Mutating a nanobody against flagellar protein FlgN

The starting design is a nanobody (VHH) modelled against two helices and the intervening loop of FlgN, a flagellar protein from Spirochaetota. All structures and binding effects here are computed predictions, not experimental findings.

Target sequence, possibly a single domain: MSNSNYPIEILNNKIELLKEYLFTLNFLLDLDPFDIGFVSVFESSLSKITFLIDEIKQYEKIYQSISKSIELKDSMIYQSKIDEQKSLINSINSTIEKVIIKYEKEKENVKMQLDNIKPLNSNPMQESEYRYFEKKV

Starting design: QVQLQESGGGLVQAGGSLRLSCAASGSISSFFGLGWYRQAPGKQRELVAVILGSSALYADSVKGRFTISRDNAKNTVYLQMDSLRPEDTAVYYCNAYGRGDTRERYWGQGTQVTVSS

Numbering runs sequentially along each chain, without an antibody scheme. The binder's Phe32 in CDR1, Val50, Leu52 and Leu57 in CDR2, and Tyr97 in CDR3 gather around target Phe27. Its Ser54 and Ser55 hydrogen bond to target Glu20, while Arg103 pairs with target Asp30. Binder framework residues 44 to 47 lie along the target loop around Ile36. Each variant is compared with the parent sequence, meaning the best design so far.

1. F32Y and L52F alter two neighbors of target Phe27: Phe32 also touches target Phe23 and Asn26, and Leu52 touches target Thr24. When they are introduced into the parent sequence, predicted binding is weakened, and both are dropped. The variant has no reliable pose. A rigid ring may fit poorly at position 52, but no contacts confirm this.

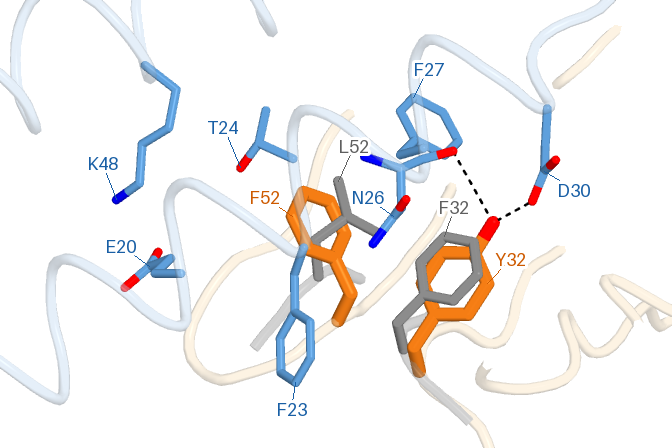
F32Y and L52F near target Phe23, Thr24 and Phe27, with old side chains gray, new ones orange and target residues blue. Each close-up shows one of several predicted models, with close polar atoms joined by dashes; a bond that most other predictions lack is treated as absent in the text.

2. S55Y replaces a serine hydrogen bonded to target Glu20 and Lys48, and R103I replaces the arginine paired with target Asp30. With this pair, predicted binding gets much worse. No dependable pose emerges. Isoleucine cannot form a salt bridge, and tyrosine holds its hydroxyl much farther out than serine, so both polar attachments may suffer.

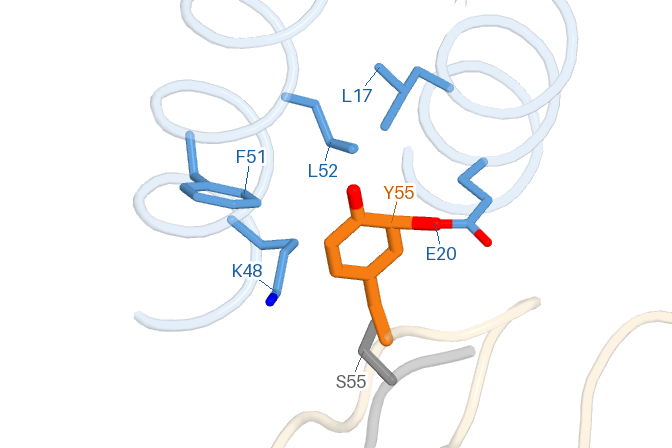
S55Y beside target Glu20, Lys48 and Phe51.

3. S55Q lengthens the same partner of target Glu20 and Lys48, while G98S adds a side chain at a CDR3 position with no steady target contact. The combination seems unfavorable to predicted binding. Its placement is uncertain, though glutamine may be too long for the serine's site, or the loop may need glycine's flexibility.

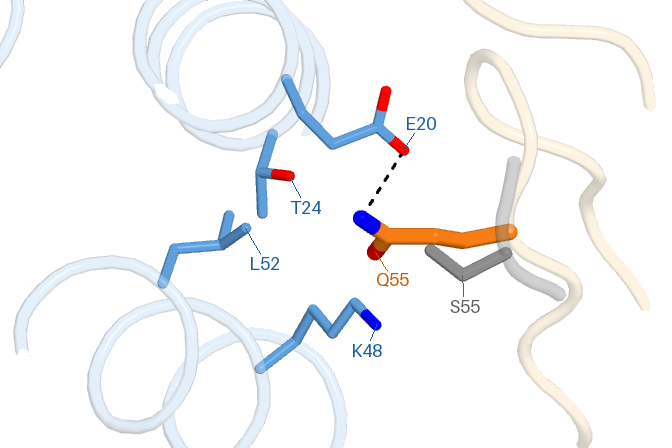
S55Q with target Glu20, Thr24 and Lys48.

4. F32Y adds a hydroxyl to the ring lying against target Phe23, Asn26 and Phe27, and Y58E replaces a CDR2 tyrosine that grazes target Ser40 and Val41. The prediction: essentially no change in binding, so the parent sequence stays. Tyr32 retains target Phe23 and Asn26, and Glu58 only brushes target Ser44. Binder Ser54 gains a backbone hydrogen bond to target Glu20 while Arg99 leaves target Phe23, perhaps an even trade.

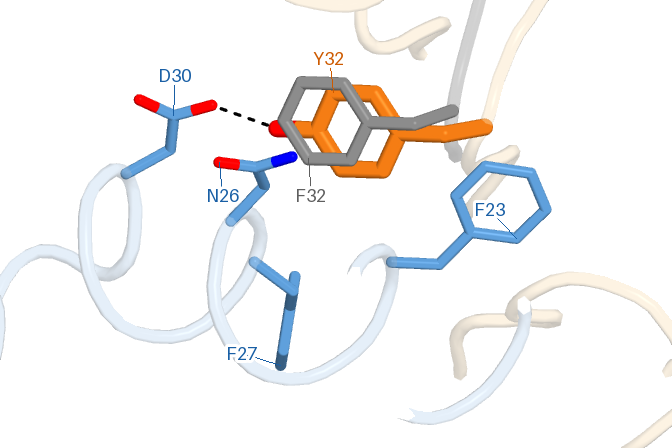
F32Y among target Phe23, Asn26, Phe27 and Asp30.

5. F32Y now comes with L57M, at a CDR2 leucine resting on target Phe27, Val41, Ser44 and Ser45. When both enter the parent sequence, predicted binding is improved, and they are carried forward. Tyr32 touches target Phe23 and Asn26, while Met57 exchanges target Phe27 for Lys48. Binder Ser54 loses a hydrogen bond to target Glu20. Methionine's flexible reach may suit this helix face, although neither mutation is tested alone.

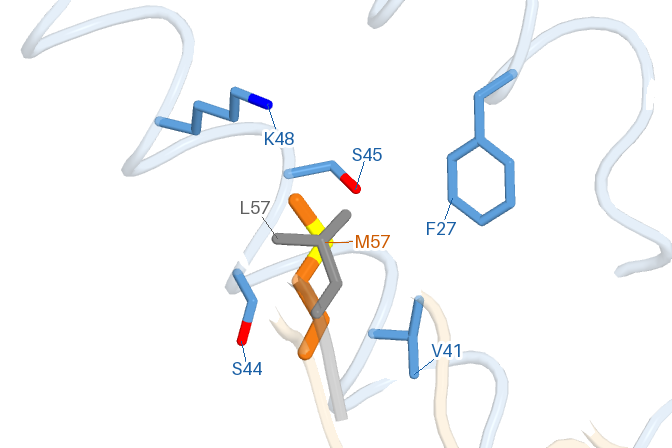
L57M with target Phe27, Val41, Ser44, Ser45 and Lys48.

6. G53S changes a CDR2 glycine without a steady target partner, and Y58K changes a residue whose backbone now hydrogen bonds to target Ser40. Here, modelled binding gets far worse. There is no trustworthy pose to explain why, but replacing glycine could restrict the turn that presents binder Ser54 and Ser55.

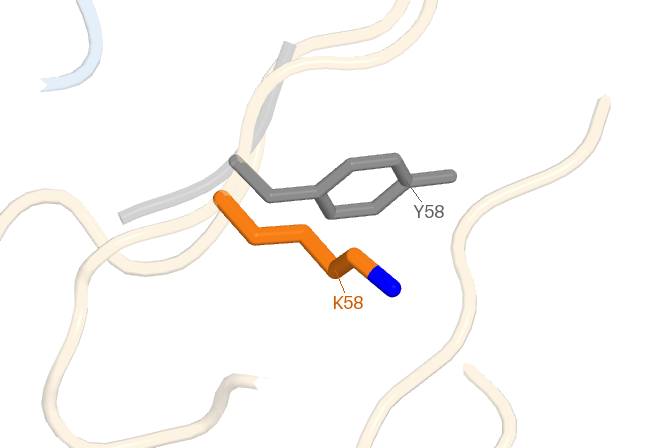
Y58K, with no target residue near enough to be drawn.

7. Y32R replaces the ring against target Phe23 and Asn26. L52K replaces a leucine that touches target Thr24 and Phe27 and bonds through its backbone to target Lys48. Together they appear strongly unfavorable to predicted binding. The pose is unresolved, but burying charged groups beside the target's aromatic rings would plausibly be costly.

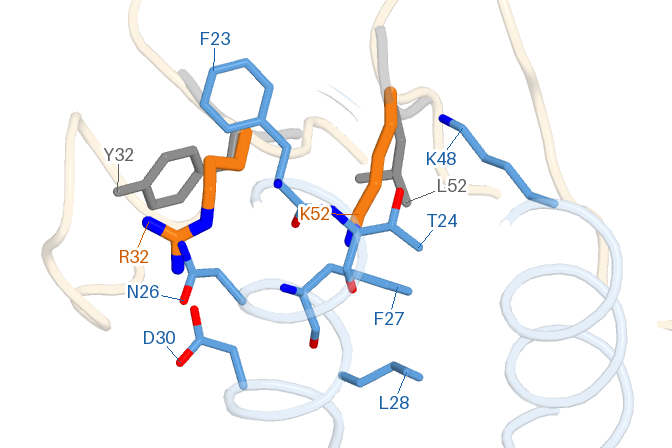
L52K and Y32R, laid onto the earlier design's pose, near target Phe23, Thr24 and Phe27.

8. Y32F removes the hydroxyl from the ring touching target Phe23 and Asn26, and G53L enlarges the glycine that lacks a steady contact. The computed result: a worse binder. Phe32 regains target Phe27, and Leu53 meets target Lys19, Glu20 and Phe23. However, hydrogen bonds from binder Leu52 to target Lys48 and from binder Arg105 to target Asp30 disappear, as does Tyr37's contact with target Asp35. The new packing may come at the expense of fit elsewhere.

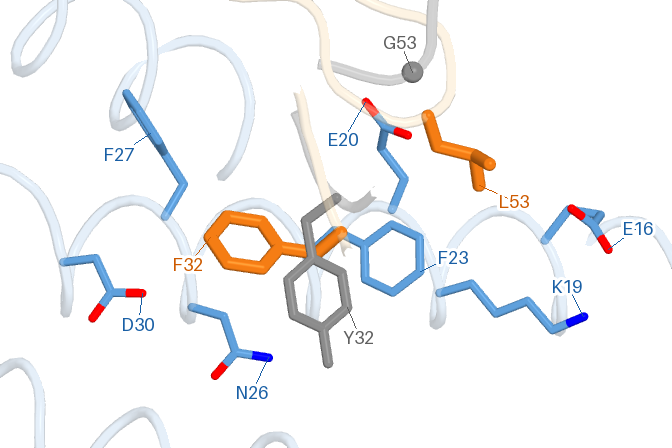
Y32F and G53L with target Lys19, Glu20, Phe23 and Phe27.

9. Y58R alters the residue whose backbone bonds to target Ser40, and A59P replaces an alanine that skims target Gly37, Ser40 and Val41. When they are introduced, expected binding is essentially unchanged, and neither is kept. Arg58 makes only glancing contact, and Pro59 settles against target Val41 as binder Met57 leaves it. Binder Ser54 gains hydrogen bonds to target Glu20, while Arg105 loses one to target Asp30, so gains and losses may cancel.

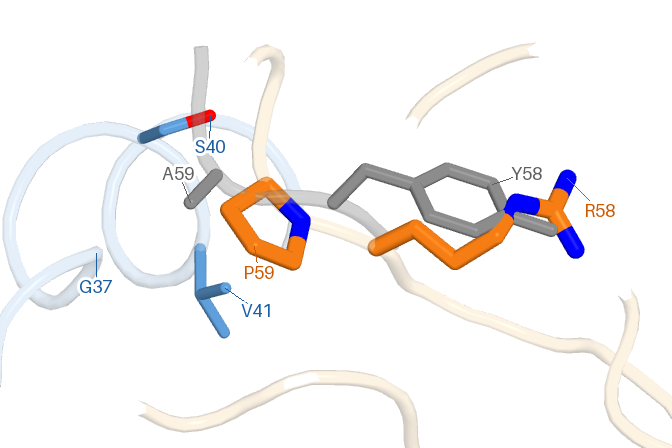
A59P and Y58R beside target Gly37, Ser40 and Val41.

10. L52F enlarges the leucine on target Thr24 and Phe27, and Y97R replaces the tyrosine on target Phe27 and Asp30. For this variant, predicted binding gets much worse. No convincing pose is found. L52F has now appeared in two poorer variants, which suggests crowding at position 52 without clearing Arg97 of blame.

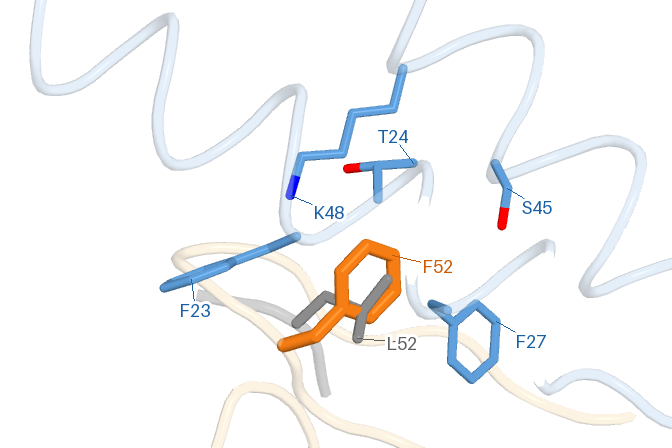
L52F near target Phe23, Thr24 and Phe27.

11. Y32F again alters the ring on target Phe23 and Asn26, while M57A shortens the methionine spanning target Val41, Ser44, Ser45 and Lys48. In the parent sequence, they seem highly unfavorable to modelled binding. The variant cannot be placed with confidence, but alanine is probably too short to cover that stretch of helix.

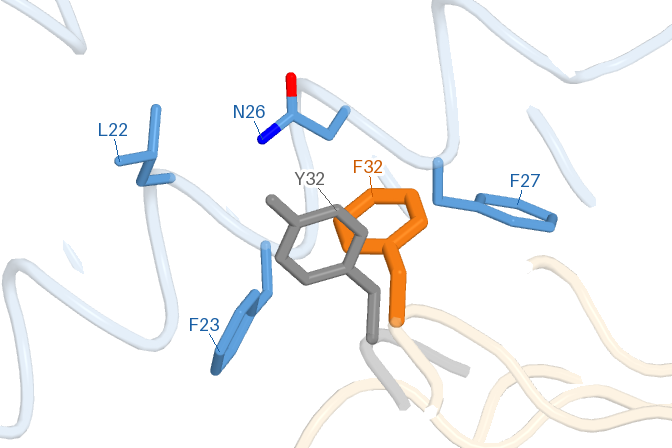
Y32F with target Leu22, Phe23, Asn26 and Phe27.

12. Y32I swaps the ring on target Phe23 and Asn26 for a branched side chain, and V50I extends a valine touching target Phe27. The prediction: about the same binding, and neither is retained. Ile32 keeps only target Phe23, Ile50 stays on target Phe27, and binder Tyr97 gains a hydrogen bond to the backbone of target Asn26. An aromatic ring at position 32 therefore seems dispensable, at least alongside Ile50.

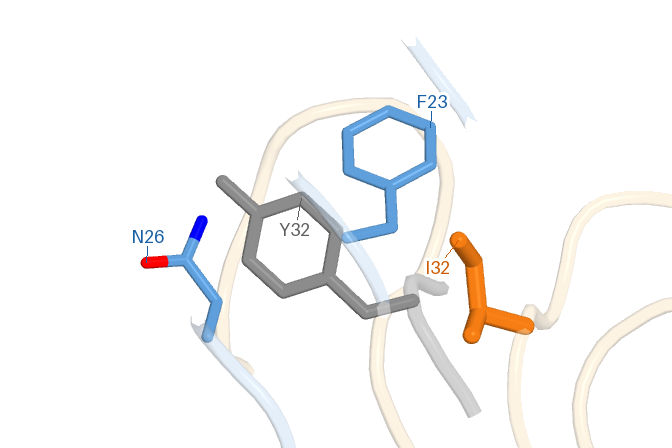
Y32I beside target Phe23 and Asn26.

13. Y97K replaces the ring against target Phe27 and Asp30, and R105Q replaces a CDR3 arginine that touches target Asp30 and bonds to its backbone. When these are introduced, predicted binding is improved, and both join the parent sequence. Lys97 lies against target Phe27, presumably using its hydrocarbon stem, and Gln105 stays against target Asp30. Binder Ser54 regains a hydrogen bond to target Glu20, and Leu47 reaches target Phe27, though backbone bonds to target Ile36 and Lys48 are lost. Lysine may suit an aromatic patch with an acidic rim, but the credit belongs to the pair.

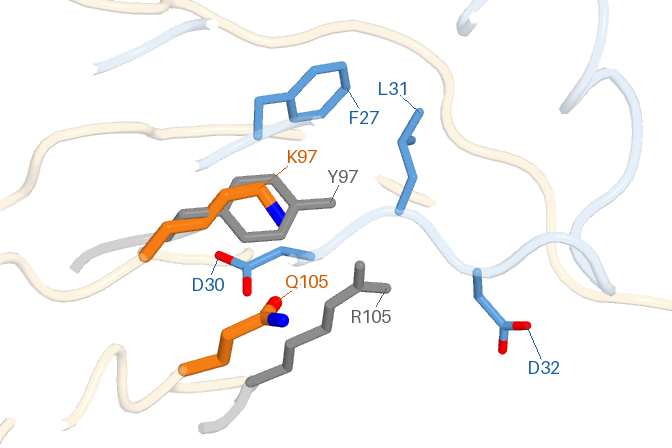
Y97K and R105Q with target Phe27, Asp30, Leu31 and Asp32.

14. Y32F alters a tyrosine that now touches target Phe23, Asn26 and Phe27 and hydrogen bonds to target Asp30 and the Asn26 backbone. S54R replaces a serine bonded to target Glu20 through both side chain and backbone. With these two, computed binding gets far worse. Phe32 keeps the packing but neither hydrogen bond, and Arg54 keeps only the backbone bond. Losing both hydroxyls probably outweighs the backbone bonds recovered at target Ile36 and Lys48.

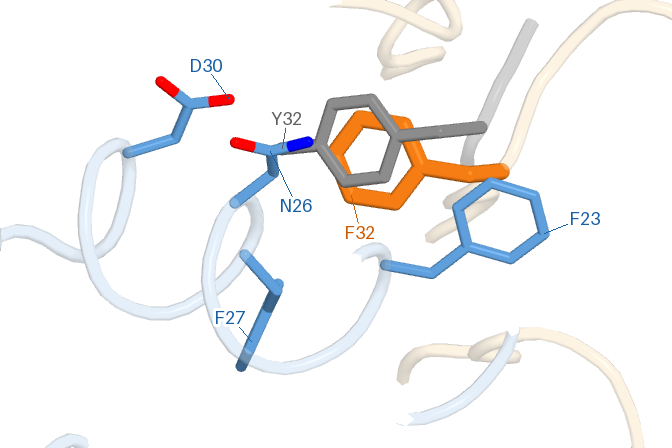
Y32F among target Phe23, Asn26, Phe27 and Asp30.

15. Y32E puts an acid in place of the tyrosine bonded to target Asn26 and Asp30, and G53S replaces a glycine that now brushes target Glu20 and Phe23. This pairing appears very unfavorable to predicted binding. No reliable pose results. Glutamate may be repelled by target Asp30, and serine may again disturb the CDR2 turn.

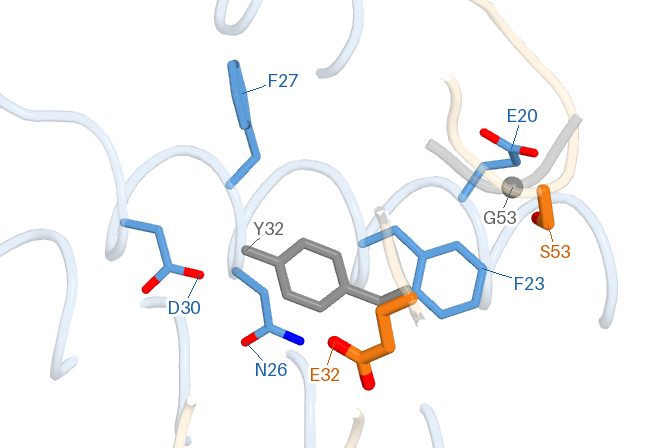
Y32E and G53S, laid onto the earlier design's pose, near target Glu20, Phe23 and Asp30.

16. L52I and K97Y change two residues that both rest on target Phe27, the second back to its original identity. The modelled outcome: a worse binder. The nanobody adopts a different pose, with Ile52 against target Val41, Ser44 and Lys48, and Tyr97 against target Phe27 and Val41. Isoleucine branches closer to the backbone than leucine and may fit the original site less well, though the tyrosine could also drive the shift.

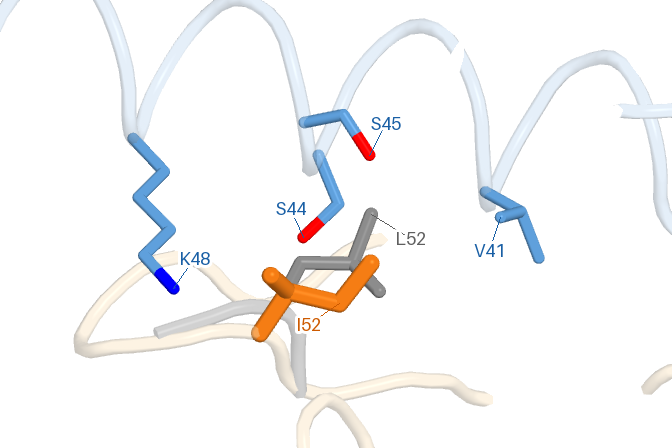
L52I, with the old binder laid onto the new pose, near target Val41, Ser44, Ser45 and Lys48.

17. I28L and G33A change two CDR1 residues, neither in steady contact with the target. Placed in the parent sequence, they seem favorable to predicted binding, and both are kept. Leu28 still has no steady partner, and Ala33 only grazes target Phe27, so direct contacts explain little. Binder Leu52 gains target Phe23, and backbone bonds to target Ile36 and Lys48 return. Meanwhile, binder Leu47 and Met57 leave target Phe27, and Ser55 loses its bond to target Glu20. A subtle reshaping of CDR1 may reseat the interface.

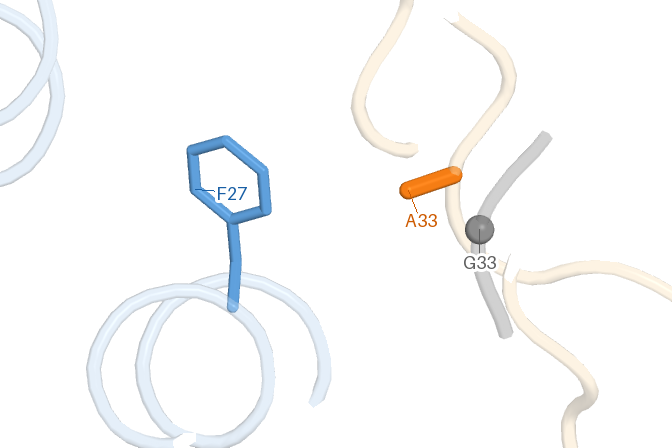
G33A beside target Phe27.

Variant 17 is the best design overall, carrying I28L, F32Y, G33A, L57M, Y97K and R105Q. It is predicted to bind far better than the starting design, and its interface is modelled with confidence.

Final design: QVQLQESGGGLVQAGGSLRLSCAASGSLSSFYALGWYRQAPGKQRELVAVILGSSAMYADSVKGRFTISRDNAKNTVYLQMDSLRPEDTAVYYCNAKGRGDTREQYWGQGTQVTVSS

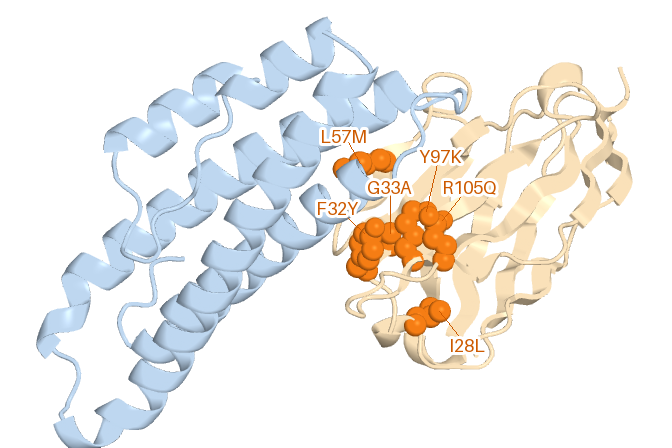
The whole final complex, with the target pale blue, the binder pale orange and side chains that differ from the start as orange spheres.

The predictions favor a binder that surrounds target Phe23 and Phe27 with closely fitting nonpolar surface. That means leucine at binder position 52, valine or isoleucine at 50, and tyrosine at 32, whose hydroxyl can also reach target Asn26 and Asp30. They favor long, flexible side chains nearby: Met57 along target Ser44, Ser45 and Lys48, and Lys97, introduced with Gln105, against target Phe27 and Asp30. Leu28 and Ala33 are favored together despite making little contact.

Around this core, the favored design keeps small polar Ser54 and Ser55 for target Glu20 and Lys48, glycine at 53, and Arg103 for target Asp30. Its framework grips the target loop through Arg45's salt bridges to target Asp32 and Asp35 and through backbone bonds to target Ile36, although no variant mutates these framework residues.

The predictions disfavor variants that put a charge at binder position 32 or return it to phenylalanine, replace Leu52 or Gly53, enlarge Ser54 or Ser55, truncate Met57, or remove Arg103. Because every variant carries two mutations, each of these preferences is an inference from pairs.